Target, a DUF4180 domain-containing protein from Sphingopyxis: MTPSHSYHLMDTDGPILAREGDTNDFLSAAWENSATWLAVPRERLAADFFHLPTGLLGAVAQKFQNYNVGLAILGDIEGEKAASKAFRDFVYETNQRRALWFVANETAFREKLDAQN

Starting antibody Fv: VH: EVQLQESGPSLVKPSQTLSLTCSVTGDSVSSELRSWIRKFPGNKLEYMGYIDKNGNTGYHPSLKSRISITRDTSKNQYYLQLNSVTTEDTATYYCASKVGDVWGAGTTVTVSS VL: DIVLTQSPATLSVTPGDSVSLSCRASQSVSHNLHWYQQKSHESPRLLIKYVSYLESGIPSRFSGSGSGTDFTLSINSVETEDFGMYFCQQRVLPKVTFGGGTKLEIK

The site comprises a loop (D13 to I16), an acidic, largely helical stretch (G21 to S34) that includes W31, and the helical residue Y67. Target residues carry no prefix, while H: and L: mark the antibody's heavy and light chains, each numbered sequentially. At the start, H:L33, H:Y50, H:V99, L:L93 and L:V96 surround W31. L:K49 and L:R91 form salt bridges with E32, CDR-L1 hydrogen-bonds to D22, D25 and S28, and CDR-L2 covers P15. However plausible, all structures and binding effects described here are computed, not measured. Each variant is built on, and compared with, the best design so far, called the parent.

The first variant, L:V92I/L:P94G, alters CDR-L3, where the valine only grazes N24 and S28 and the proline has no consistent contact. Predicted affinity increases sharply, and this variant becomes the parent. L:I92 now packs against N24, as does L:L93, which leaves W31, while L:G94 brushes W31 and H:K98 gains contact with E32. The larger isoleucine and flexible glycine may let the loop settle against the helix, although their contributions cannot be separated.

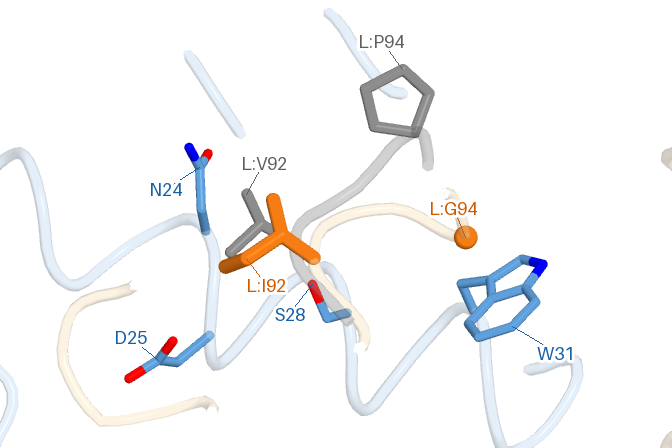
L:V92I/L:P94G near N24, D25, S28 and W31, with old side chains in gray, new ones in orange and target residues in blue. Throughout, dashed lines are the polar contacts of just the one model drawn; some don't hold up in repeat predictions, and the text doesn't count them.

H:K98R/L:R91P changes two residues that lie against E32: the lysine also hydrogen-bonds to N33, and the arginine forms a salt bridge with E32. The pair is predicted to impair binding severely, and no reliable bound structure emerges. Proline cannot keep the salt bridge and may distort CDR-L3, but the bulkier H:R98 could also contribute.

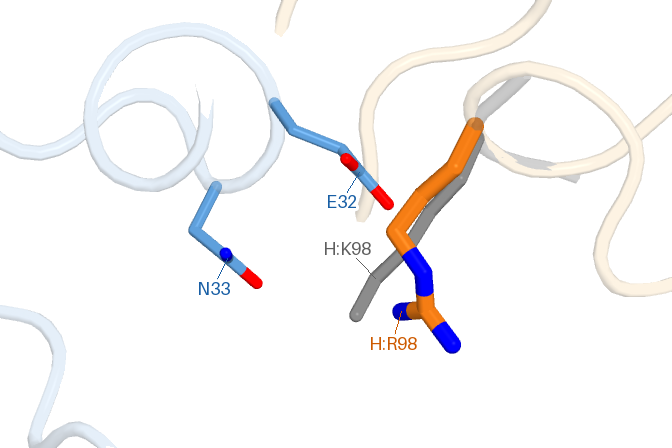
H:K98R overlaid on the parent's pose, with E32 and N33.

In H:L33K/L:V29D, charged residues replace a leucine that rests on W31 and E32 and a valine that scarcely reaches D25. Predicted affinity decreases. H:K33 keeps the packing and adds a hydrogen bond to the W31 backbone, and L:D29 pairs with R19. However, CDR-H2 loses hydrogen bonds to W31 and the N33 backbone and a contact with S34, which may outweigh these gains.

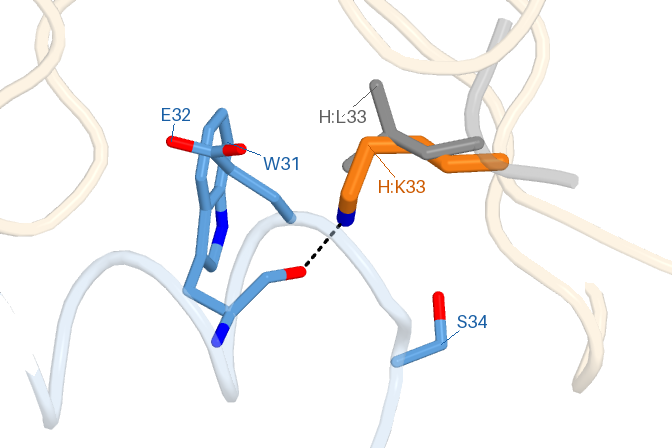
H:L33K beside W31, E32 and S34.

L:S30T adds a methyl group to a CDR-L1 serine that hydrogen-bonds to D22 and D25. The mutation is predicted to destabilize the complex. Threonine retains only the bond to D25, and L:R91 no longer packs on E32. The branched side chain probably cannot place its hydroxyl between the two carboxylates as serine does.

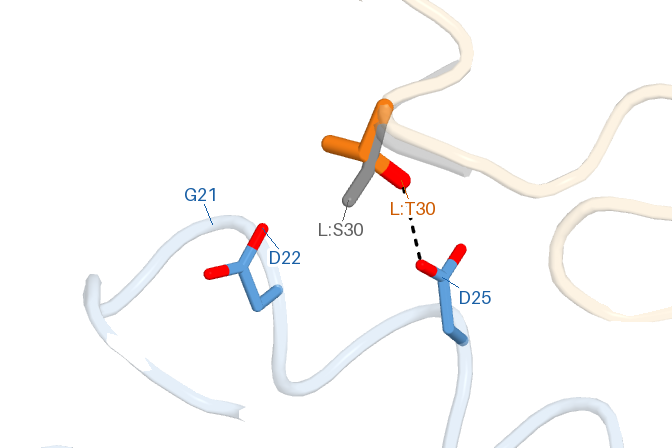
L:S30T with G21, D22 and D25.

L:I92L/L:G94F returns to CDR-L3, where the isoleucine lies against N24 and the glycine just reaches W31. The result is a decrease in predicted affinity. L:L92 still meets N24, and both L:F94 and L:V96 pack against W31, but the H:Y50 hydrogen bond to W31 and the H:K98 contact with E32 disappear. The added ring may disturb the heavy chain's fit, though the leucine is not excluded as a cause.

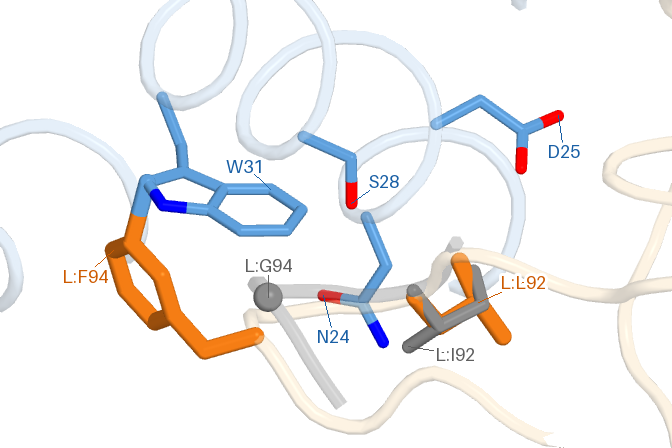
L:I92L/L:G94F with N24, D25, S28 and W31.

The next variant is L:Y53K/L:L93E. The CDR-L2 tyrosine covers D13 to P15 and hydrogen-bonds to the G14 backbone, while the CDR-L3 leucine contacts N24, L27 and Y67 and bonds to S28 through its backbone. Predicted affinity decreases steeply. L:K53 forms a salt bridge with D11, and L:E93 keeps the S28 bond while pairing with K63 and hydrogen-bonding to Y67. These polar links apparently cannot replace the packing lost at both positions and around E32.

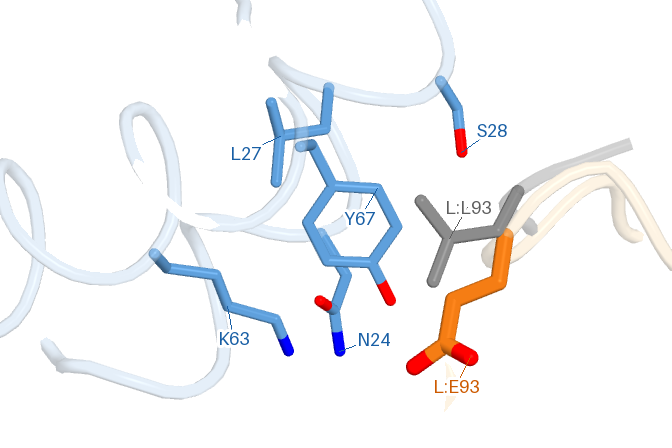
L:L93E among N24, L27, S28, K63 and Y67.

H:K98Y/L:V29P replaces the CDR-H3 lysine that engages E32 and N33, together with the CDR-L1 valine at the edge of D25. This combination is predicted to destabilize the complex greatly. The antibody cannot be placed with confidence, so its new contacts are unknown. Removing a positive charge near E32 and constraining CDR-L1 with proline are both possible causes.

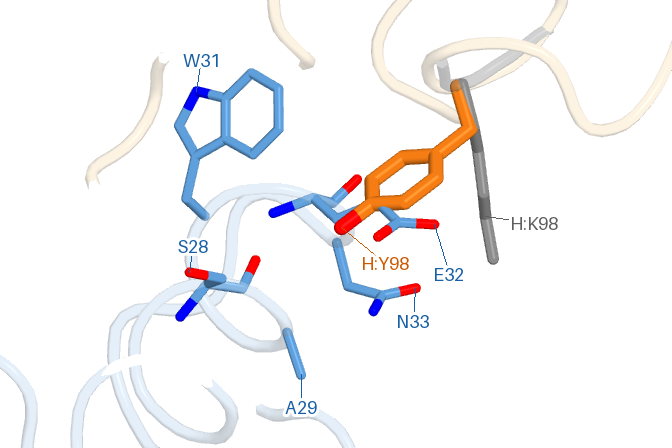
H:K98Y overlaid on the parent's pose, with S28, A29, W31, E32 and N33.

In CDR-H2, H:Y50V/H:D52N changes a tyrosine that packs against and hydrogen-bonds to W31, and an aspartate that touches S34. The pair is predicted to improve binding, and both mutations are carried forward. H:V50 still contacts W31, without the hydrogen bond, and H:N52 stays on S34. The contacts do not explain the gain, since H:V99 also leaves E32 and L:Y53 loses its bond to G14. One possibility is that removing a negative charge suits this acidic surface.

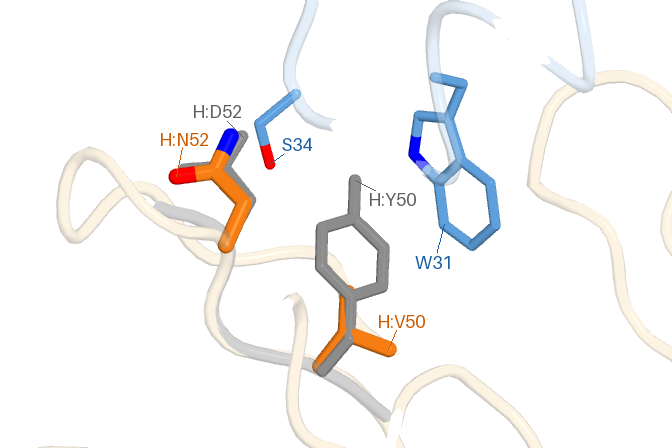
H:Y50V/H:D52N beside W31 and S34.

L:N32T/L:R91E alters an asparagine that hydrogen-bonds to D25 and the arginine paired with E32. A large decrease in predicted affinity follows, with no dependable model of the complex. The charge reversal would set one carboxylate against another at E32, a likely penalty, and the shorter threonine may also fail to reach D25.

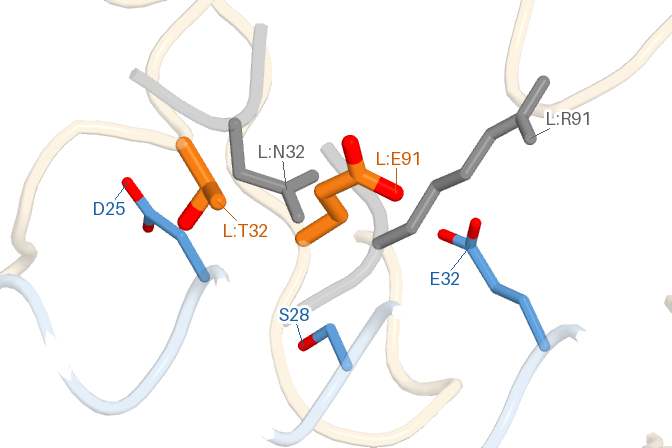
L:N32T/L:R91E with D25, S28 and E32.

H:D101L/L:G94V replaces a CDR-H3 aspartate lying close to the like-charged E32, along with the glycine beside W31. It is predicted to impair binding markedly. H:L101 finds no lasting partner and L:V94 packs against W31, while H:K98 loses E32 and N33 and L:N32 loses a hydrogen bond to D25. The aspartate may help position H:K98 despite its charge, or CDR-L3 may need its glycine.

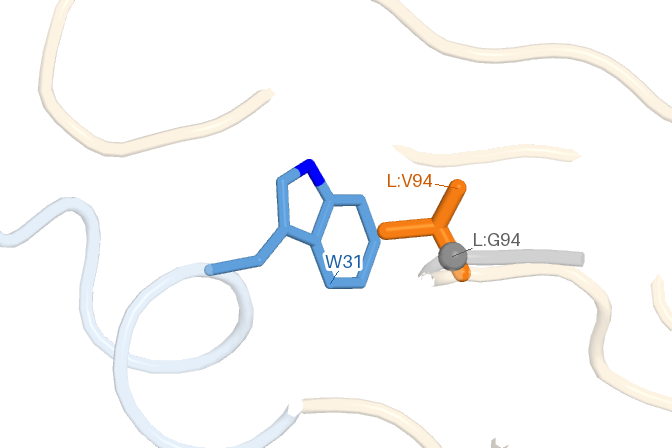
L:G94V next to W31.

H:D101G/L:S30K changes the same aspartate and the serine that bridges D22 and D25. Predicted affinity decreases greatly, and the binding mode becomes uncertain. Although both mutations make the antibody more positive, complementary net charge evidently does not suffice. Lysine may fit poorly in the serine's place, and glycine may loosen CDR-H3.

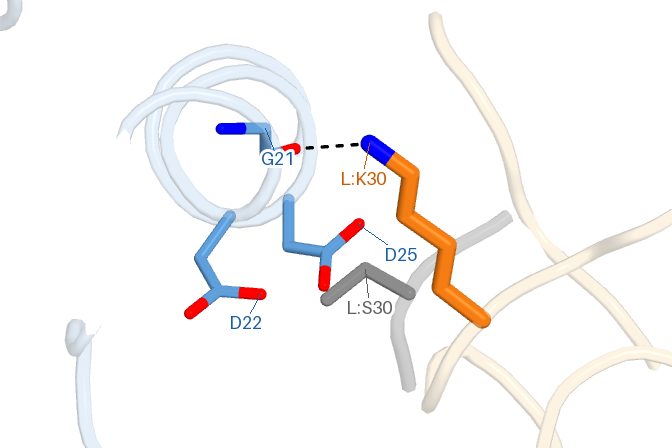
L:S30K with G21, D22 and D25.

H:N52Q/H:N54Q lengthens two CDR-H2 amides, the first resting on S34 and the second only skimming it. Predicted affinity is essentially unchanged, and the parent is retained. H:Q52 hydrogen-bonds to S34, H:Q54 bonds to S6 and the S34 backbone, and L:V96 gains W31, but H:K98 and L:R91 stop packing on E32. The changes may offset each other, particularly as peripheral hydrogen bonds must compete with water.

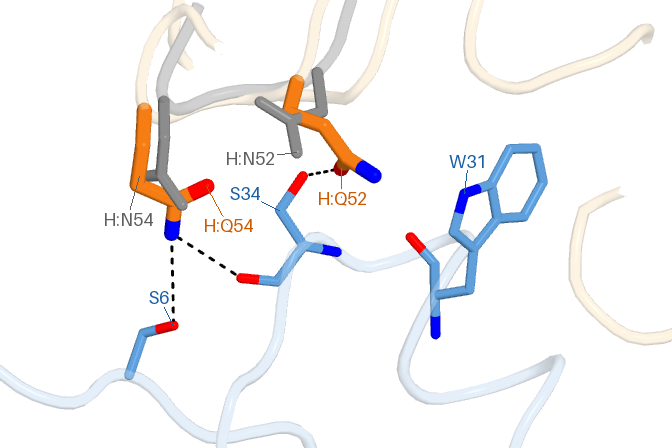
H:N52Q/H:N54Q with S6, W31 and S34.

In H:N54L/H:K98D, the asparagine at the margin of S34 changes along with the lysine that contacts E32 and N33. The variant is predicted to destabilize the complex strongly. H:L54 remains marginal, H:D98 makes no persistent contact, and both the L:K49 salt bridge to E32 and an L:N32 bond to D25 are lost. Repulsion between the new aspartate and E32 is a likely explanation, although that mutation is not tested alone.

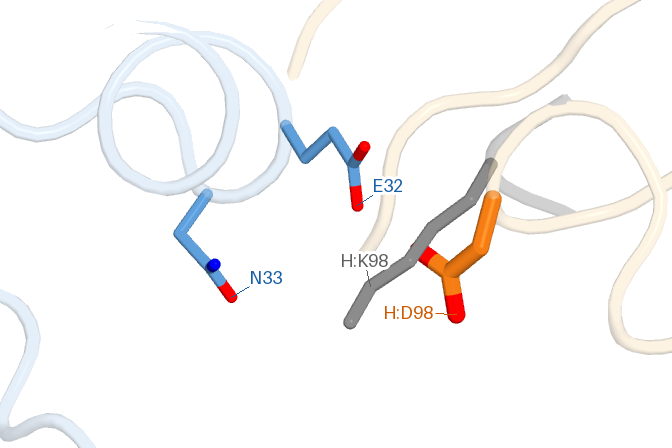
H:K98D near E32 and N33.

L:S30Y puts an aromatic ring in place of the serine bonded to D22 and D25. It is predicted to impair binding. The tyrosine lies against G21 and N24 but makes neither hydrogen bond. L:H31 gains a bond to D25 as L:N32 loses one, and L:L93 leaves N24. Together with L:S30T, this suggests that the position needs a small hydroxyl side chain able to bond to D22.

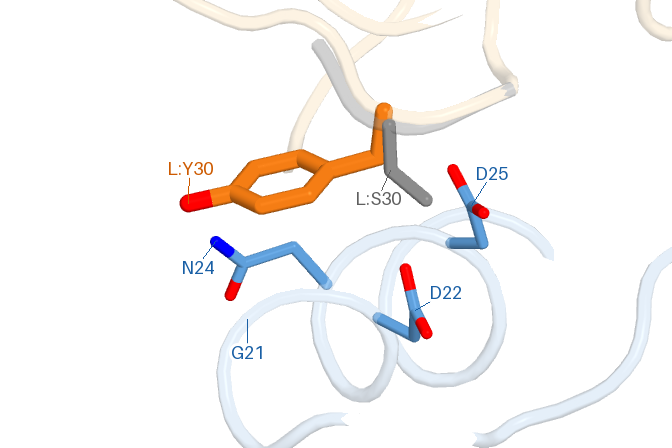
L:S30Y with G21, D22, N24 and D25.

L:I92L/L:G94D again changes the isoleucine on N24 and the glycine bordering W31. Predicted affinity decreases substantially. L:L92 keeps N24 and L:D94 presses against W31, while the L:K49 salt bridge and an L:N32 bond to D25 are lost. A carboxylate against the indole ring probably carries a desolvation cost. Phenylalanine, valine and aspartate here all add W31 contact in less favorable variants, which points toward glycine, though each comes with a second mutation.

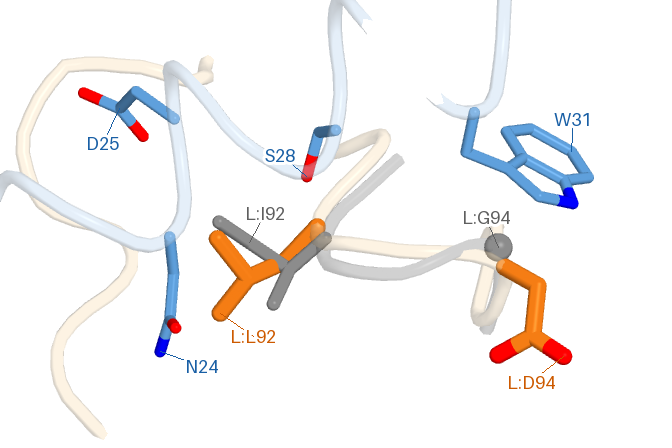
L:I92L/L:G94D with N24, D25, S28 and W31.

L:Y50P replaces a CDR-L2 tyrosine that sits against P15. The mutation is predicted to stabilize the complex and is kept. Proline preserves the P15 contact, and L:I92 now also packs on D25. The compact ring may let the light chain seat more closely, though the small change in contacts leaves the reason uncertain.

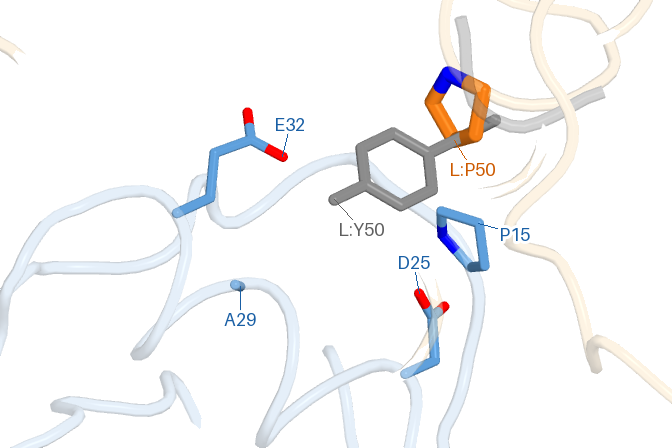
L:Y50P with P15, D25, A29 and E32.

The best design overall is H:Y50V/H:D52N/L:Y50P/L:V92I/L:P94G. Its interface is modelled with confidence, and its predicted affinity is far above that of the starting antibody.

Final sequence: VH: EVQLQESGPSLVKPSQTLSLTCSVTGDSVSSELRSWIRKFPGNKLEYMGVINKNGNTGYHPSLKSRISITRDTSKNQYYLQLNSVTTEDTATYYCASKVGDVWGAGTTVTVSS VL: DIVLTQSPATLSVTPGDSVSLSCRASQSVSHNLHWYQQKSHESPRLLIKPVSYLESGIPSRFSGSGSGTDFTLSINSVETEDFGMYFCQQRILGKVTFGGGTKLEIK

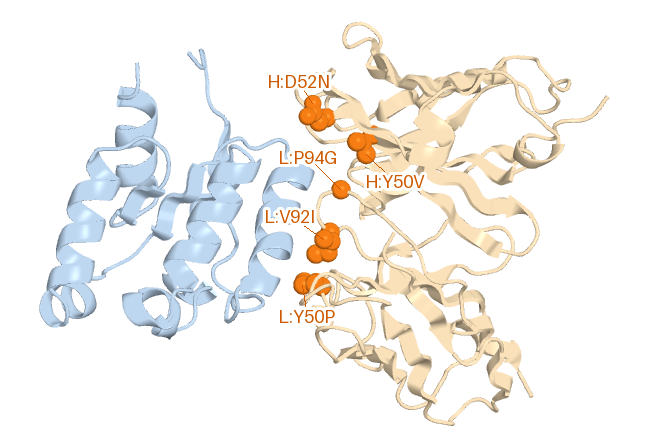
The final complex, with the target in pale blue, the antibody in pale orange and side chains that differ from the start as orange spheres.

Against this target, the predictions favor a binder that combines well-placed positive charges with compact nonpolar packing. L:K49, L:R91 and H:K98 supply the charges around E32 and N33, while the small polar L:S30 and L:N32 hydrogen-bond to D22 and D25. Aliphatic side chains at H:L33, H:V50, H:V99 and L:V96 enclose W31, and L:I92 and L:L93 cover N24, D25, L27 and Y67, apparently helped by L:G94. The loop around P15 is matched by L:H31, L:P50 and the aromatic L:Y53, and S34 by H:K53 and a neutral amide at H:N52.

The predictions disfavor larger residues at L:S30. With less certainty, because the mutations come in pairs, they also disfavor replacing H:K98 or L:R91, adding a side chain at L:G94, removing H:D101, and putting charges at the packing positions H:L33, L:Y53 and L:L93. Extra salt bridges or hydrogen bonds at the rim bring no predicted benefit when the existing contacts around W31 and E32 are disturbed.